Q: The target is the carrier domain of nonribosomal peptide synthetase 4 from Gibberella zeae, and the binder is a nanobody.

Target sequence: TFSNGTESQLHNIWTHVLNLKPEQLGLSQSFLSVGGDSISAMQVMSECKKRGLGLTVSHIISCKSISALARHVKEIE

Starting nanobody: QVQLVESGGGSVQAGGSLRLSCAASGSISNFISMGWYRQAPGKQRELVAAILSNGNIAYADFVKGRFTISRDNAKNTVYLQMNSLKPEDTAVYYCKARGPTHPGSLDVYNYWGQGTQVTVSS

The two are predicted to dock like this:
Amino acid sequence: TFSNGTESQLHNIWTHVLNLKPEQLGLSQSFLSVGGDSISAMQVMSECKKRGLGLTVSHIISCKSISALARHVKEIE
Amino acid sequence: QVQLVESGGGSVQAGGSLRLSCAASGSISNFISMGWYRQAPGKQRELVAAILSNGNIAYADFVKGRFTISRDNAKNTVYLQMNSLKPEDTAVYYCKARGPTHPGSLDVYNYWGQGTQVTVSS
């Protein structure tokens, strides 16, 4: 449904940045738990910005899941 | 293919109300956001309101509580309830959706409706 679009895009971006297959990443896992770090968090933030998705490195690292992270996303131009 | 169909535009007196609708069809499950932009003659197109798939809502400062954006997921429709309309709200109002072209794509596209005229007379 429309209600999942932000989560889907974050999932796509995380798998791209972390070189994961889609089945290796669930929506309930945290960034750090799947191998993320502060450098890759900056890469995720950059990829989000290119796509009009506003997030901070702090949120990427601190949120417990993609679902929780998605709640912080802001639309940017 | 994604299609956005606006309706509900028209002419009203200052202080009146209108409700705009934007029905989306096609592969809409991946939309990141839907919303409304407007363009008055001689001005740049500007954001009015947006609702993200996570439920977050953004309004332009000029809205000042007069407009309310909402959605009906069962009908794949986004609404803009416009109250206390002013002559300066006169513009073509465009529905916009943002999302990838297909599931799994990292590429994001902006989809636009054809626009609906809103005219507010004093």

Where is the site?

A: It spans helical target residues, including Gln9, Asn12, Ile13, His16 and Arg51, and loop residues such as Val73 and Glu75. All structures and outcomes here are computed, not measured. Numbering is sequential along each chain, and residues are the nanobody's unless assigned to the target.

Q: What do Phe31 to Leu in CDR1 and Leu52 to Gly in CDR2 do?

A: Together they are predicted to strengthen binding, so this variant becomes the parent sequence, the basis for further mutations. Leu31 still rests against target Phe2, while Gly52 gives up packing on target Val73, Lys74 and Glu75. The contacts don't explain the gain.

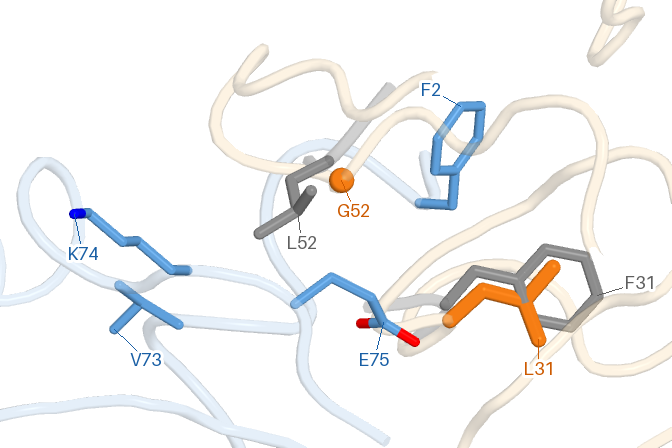
Phe31 to Leu and Leu52 to Gly, old side chains gray and new orange, with target Phe2, Val73, Lys74 and Glu75 blue. These views use one predicted model apiece and draw its polar contacts as dashes; a bond that most other predictions lack is treated as absent in the text.

Q: And Val108 to Ala, in CDR3?

A: It is predicted to be very damaging. Valine packs against target Arg51, whereas alanine only grazes target Gln9. Asp107 gains a salt bridge to that arginine, but apparently cannot replace the nonpolar contact.

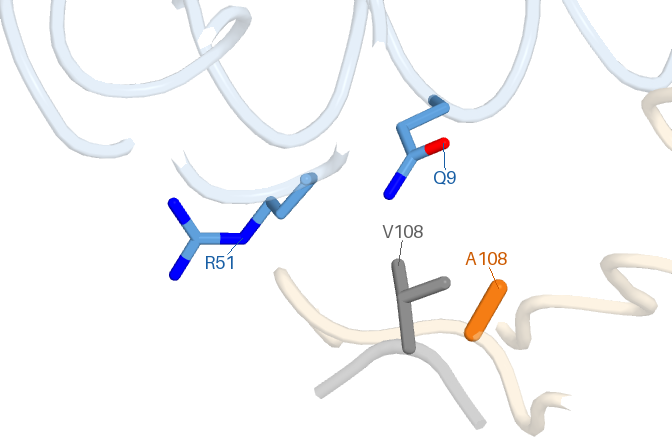
Val108 to Ala, with target Gln9 and Arg51.

Q: What about Ser29 to Ala with Leu31 to Phe, in CDR1?

A: This variant is less likely to bind, by the model. Position 29 loses its faint contact with the target's N-terminus, and residues 31, 34 and 53 stop packing on target Phe2. Either mutation could be responsible.

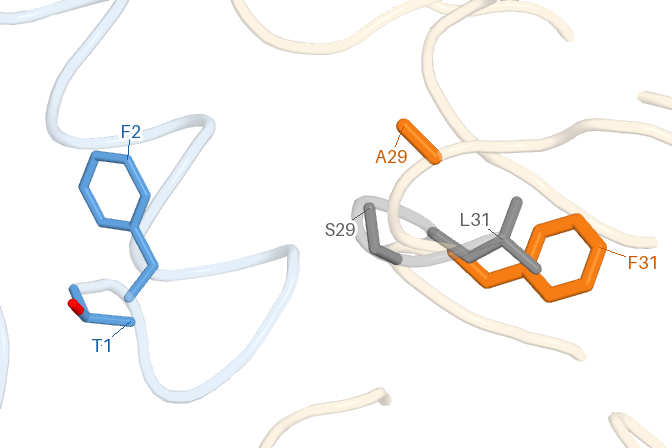
Ser29 to Ala and Leu31 to Phe, with target Thr1 and Phe2.

Q: Asn56 to Trp in CDR2, with Leu106 to Trp in CDR3?

A: Predicted binding weakens sharply. Trp56 trades hydrogen bonds to the backbone of target Arg71 and Val73 for packing on target Lys74 and Glu75. Trp106 loses leucine's contacts with target Gln9 and Asn12. The rings may be too bulky, though their effects aren't separated.

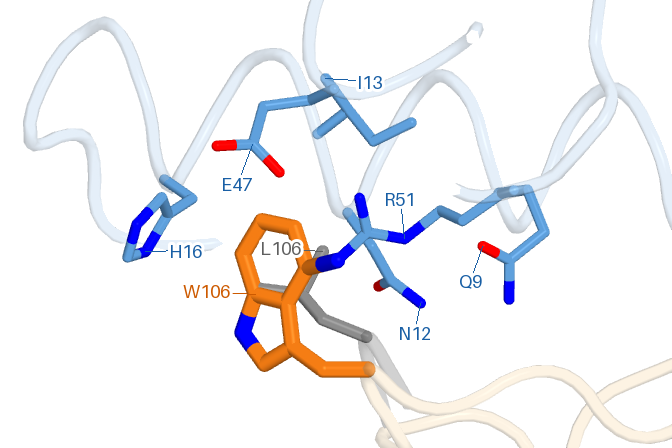
Leu106 to Trp, with target Gln9, Asn12, Ile13, His16 and Arg51.

Q: How about Leu106 to Ile with Asn110 to Asp, in CDR3?

A: The pair is predicted to be advantageous and is carried forward. Like leucine, Ile106 packs against target Asn12, Ile13, His16 and Arg51, and its backbone hydrogen-bonds to target Gln9 and Arg51. Position 110 makes no stable contact either way. Framework Tyr37 gains packing on target Glu77, while Arg98 loses its salt bridge to target Glu75.

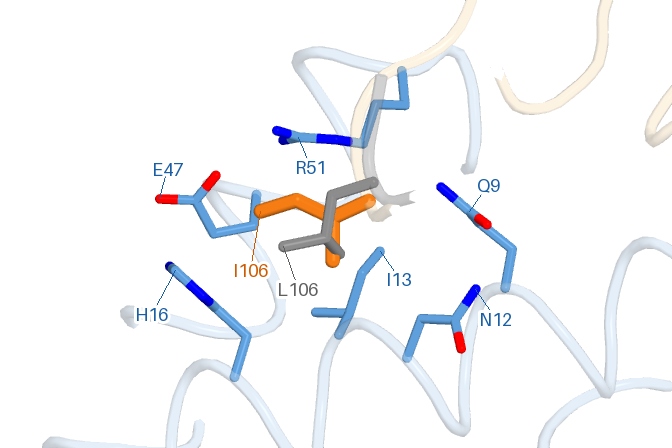
Leu106 to Ile, with target Gln9, Asn12, Ile13, His16 and Arg51.

Q: What happens with Arg98 to Leu, in CDR3?

A: Binding becomes far less likely, by the model. Arg98 hydrogen-bonds to the backbone of target Arg51, which a leucine side chain cannot do. That loss may matter, but the variant cannot be placed reliably, so its contacts are unknown.

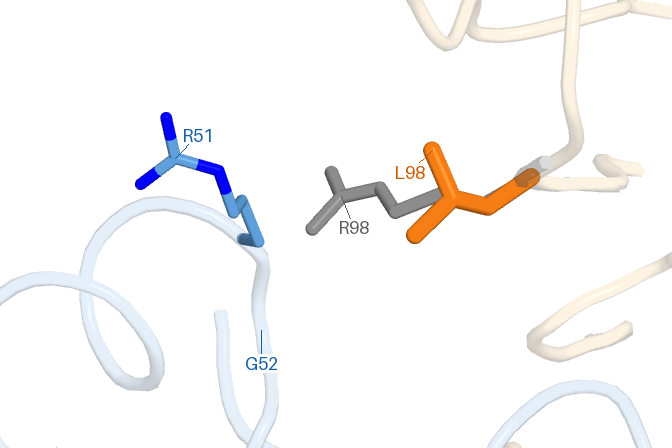
Arg98 to Leu, overlaid on the parent's pose, with target Arg51 and Gly52.

Q: Ser33 to Tyr in CDR1, with Ser105 to Asp in CDR3?

A: These are predicted to weaken binding greatly. The nanobody sits differently, with Tyr33 against target Asp37 and Ile39, where serine only brushed target Phe2 and Glu75. Position 105 loses its backbone hydrogen bonds to target Gln9 and Asn12.

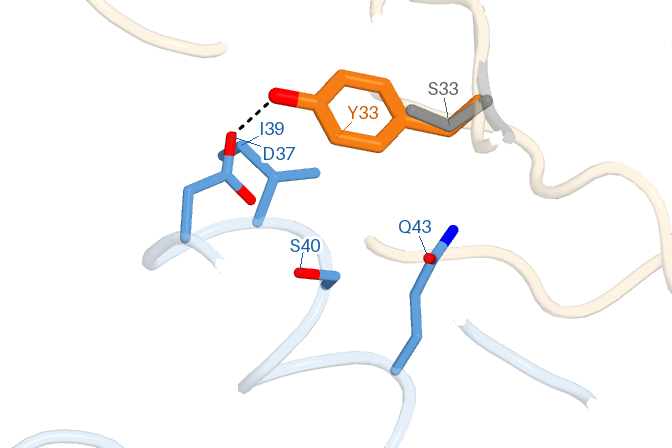
Ser33 to Tyr, the parent overlaid on the variant's pose, with target Asp37 and Ile39.

Q: And Ser29 to Tyr with Asp107 to Asn, in CDR1 and CDR3?

A: The combination is predicted to be damaging. Tyr29 loses serine's light touch on target Thr1 and Phe2, position 107 stays marginal, and Tyr37 comes off target Glu77. Removing a negative charge near target Arg51 may contribute.

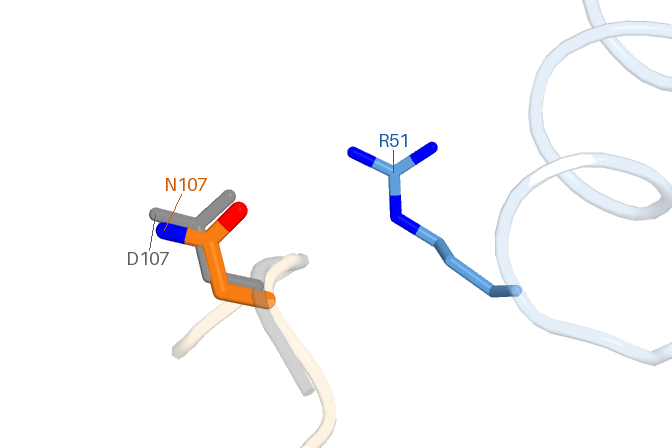
Asp107 to Asn, with target Arg51.

Q: What about Asp107 to Glu?

A: It is predicted to be tolerated, with no clear change, so the parent sequence stays. The longer side chain forms a salt bridge with target Arg51, and Ser33 packs against target Glu75, but added contacts need not bring a net gain.

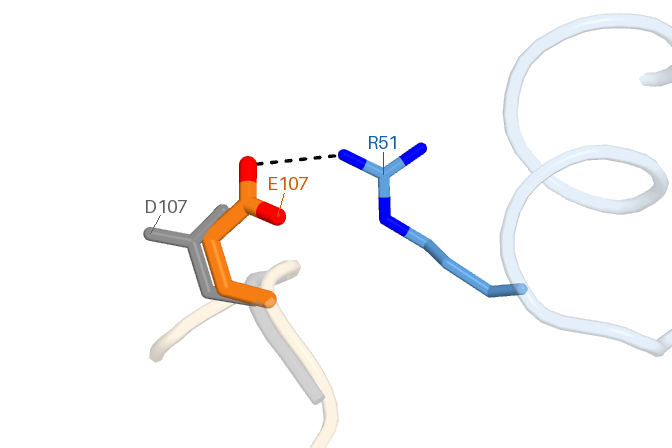
Asp107 to Glu, with target Arg51.

Q: Pro103 to Phe, in CDR3?

A: This mutation is predicted to strengthen binding and joins the parent sequence. Neither residue touches the target steadily, so contacts offer no explanation. Replacing proline might let the loop settle differently.

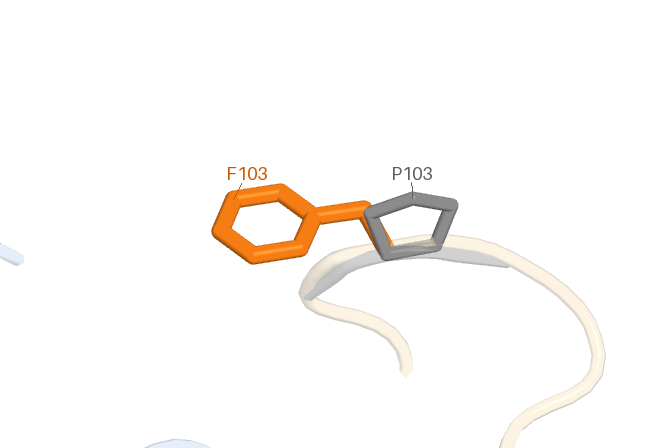
Pro103 to Phe, with no target residue near enough to draw.

Q: What does Ile106 to Leu do in this background?

A: It makes binding much less likely, by the model. Leucine keeps most contacts but stops packing on target Arg51, and hydrogen bonds from Ser53 to target Gly5 and Ser105 to target Asn12 disappear, despite new CDR1 contacts. Isoleucine's branching near the backbone seems to fit better.

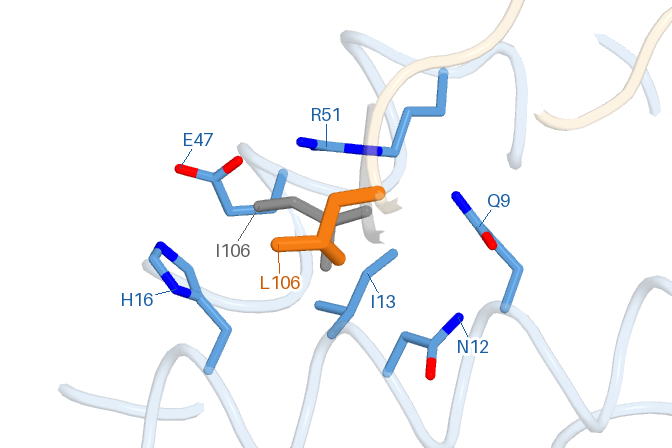
Ile106 to Leu, with target Gln9, Asn12, Ile13, His16 and Arg51.

Q: And Ala58 to Gly, in CDR2?

A: Weaker binding is predicted. Only a glancing contact with target Glu75 goes, so added backbone flexibility may be the cost.

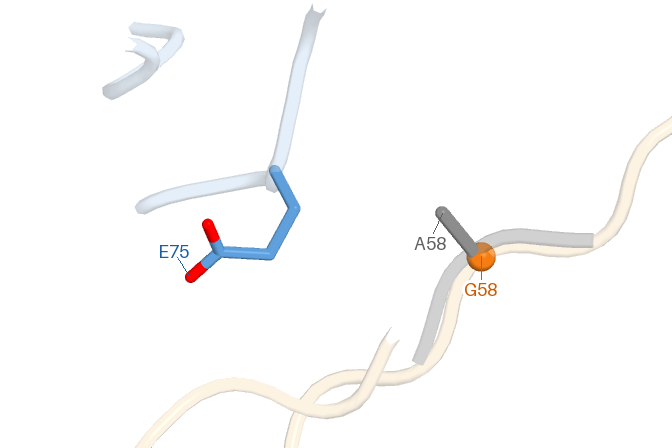
Ala58 to Gly, with target Glu75.

Q: How does Ile106 to Asp fare?

A: It is predicted to be severely damaging. The pose shifts, and aspartate lies against target Lys50 instead of isoleucine's partners. Tyr37, Ser53 and Arg98 also lose hydrogen bonds. A charged group is probably costly to bury beside target Ile13.

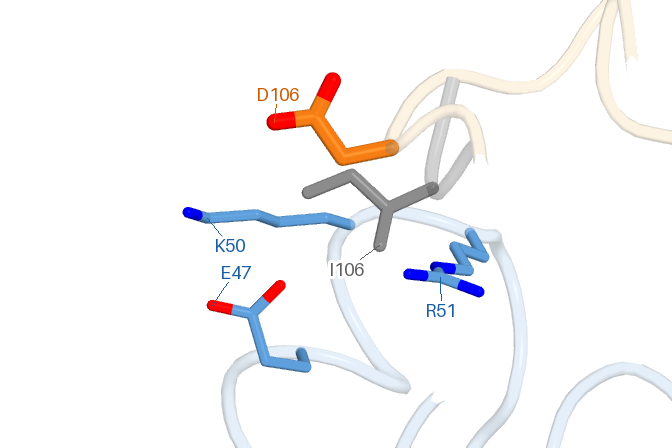
Ile106 to Asp, the parent overlaid on the variant's pose, with target Glu47, Lys50 and Arg51.

Q: Gly104 to Ser, in CDR3?

A: This is predicted to weaken binding. Both residues only skim target Asn12, and Phe103 even gains a backbone hydrogen bond to it, so the contacts leave the result unexplained.

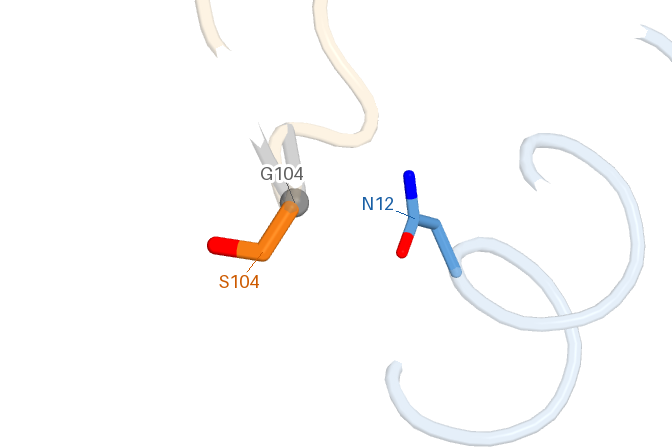
Gly104 to Ser, with target Asn12.

Q: What of Asn54 to Trp with Asn56 to Glu, in CDR2?

A: The variant is far less likely to bind, by the model, and has no dependable placement. In the parent sequence, these asparagines hydrogen-bond to the backbone of target Ala70, Arg71 and Val73. A bulky ring and a carboxylate are probably poor substitutes for small amides.

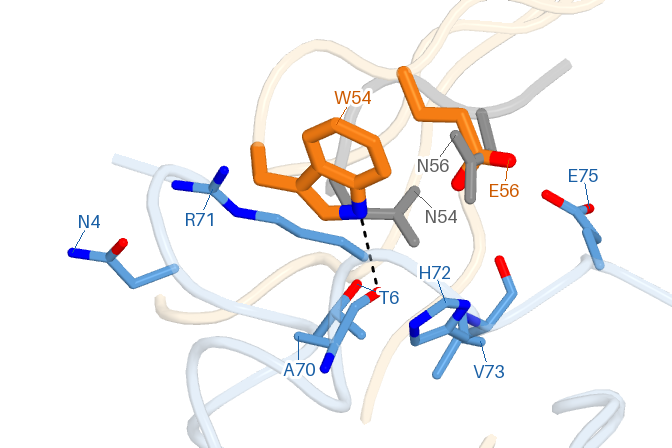
Asn54 to Trp and Asn56 to Glu, with target Ala70, Arg71 and Val73.

Q: And Leu31 to Phe with Asn54 to Thr?

A: Together they are predicted to be damaging. Position 31 just grazes target Gly5 either way. Thr54 packs against target Ala70 without asparagine's hydrogen bonds, and Asn56 loses its own, which suggests the asparagines work together.

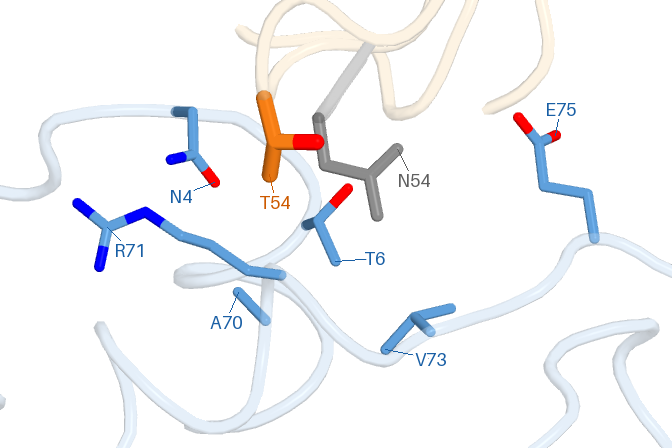
Asn54 to Thr, with target Ala70, Arg71 and Val73.

Q: What about Gly104 to Leu?

A: Binding is predicted to weaken, although leucine reaches target Pro22 where glycine only skims target Asn12. Since serine also fares worse, the loop may need glycine's backbone freedom.

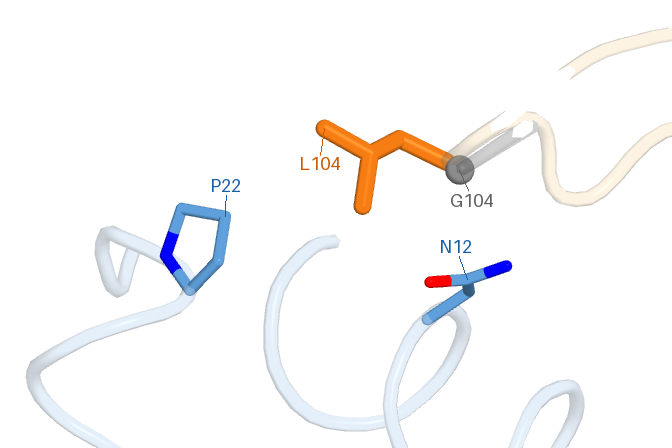
Gly104 to Leu, with target Asn12 and Pro22.

Q: Ser105 to Gly?

A: That is predicted to be highly damaging. The backbone keeps its hydrogen bond to target Asn12 but loses the one to target Gln9. Serine may hold the loop in shape for both.

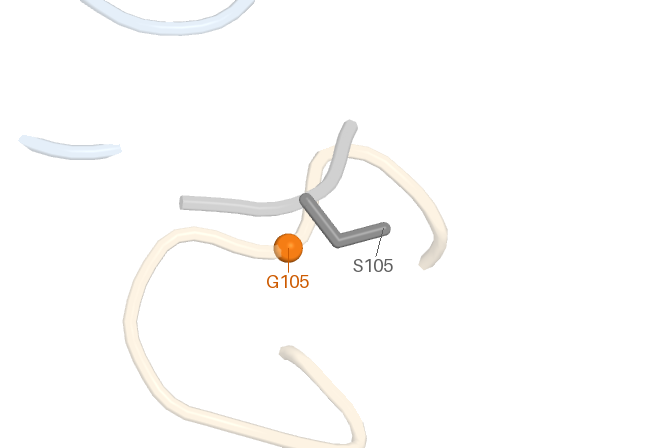
Ser105 to Gly, with no target residue near enough to draw.

Q: And Ile51 to Ala with Gly52 to Ser, in CDR2?

A: The pair makes binding less likely, by the model. Ala51 loses a faint contact with target Glu75, and Ser52 only brushes target Thr6 and Glu75. Arg98 moves its hydrogen bond from target Arg51 to target Gly52, perhaps a poorer arrangement.

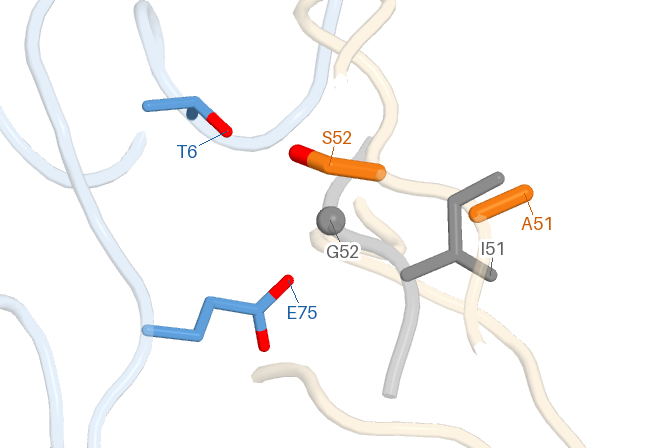
Ile51 to Ala and Gly52 to Ser, with target Thr6 and Glu75.

Q: Which design is best overall?

A: It carries Phe31 to Leu, Leu52 to Gly, Pro103 to Phe, Leu106 to Ile and Asn110 to Asp. By the model, it is far more likely to bind than the starting nanobody, and its interface is predicted with confidence.

Final sequence: QVQLVESGGGSVQAGGSLRLSCAASGSISNLISMGWYRQAPGKQRELVAAIGSNGNIAYADFVKGRFTISRDNAKNTVYLQMNSLKPEDTAVYYCKARGPTHFGSIDVYDYWGQGTQVTVSS

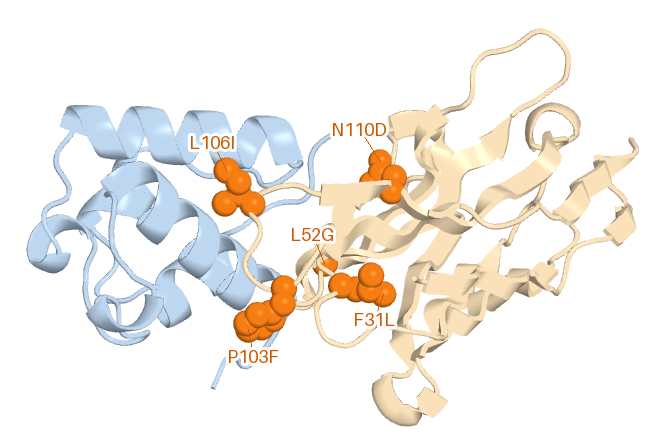
The final complex, target pale blue and nanobody pale orange, with mutated side chains as orange spheres.

Q: What does this target want from a binder?

A: The predictions favor isoleucine at 106 against target Asn12, Ile13, His16 and Arg51, preceded by Gly104 and Ser105, whose backbone bonds to target Gln9 and Asn12. Around target Arg51 they favor Val108 for packing, Arg98 for hydrogen bonding and either acidic residue at 107. In CDR2, small polar Ser53, Asn54 and Asn56 bond to the target's backbone, while framework Tyr37 meets target Glu77. Phenylalanine is preferred to proline at 103, without steady contact.

The predictions argue against aspartate or even leucine at 106, leucine at 98, shrinking residues 58, 105 or 108, and adding a side chain at 104. Every variant that replaces Asn54 or Asn56 is also disfavored, though neither is changed alone.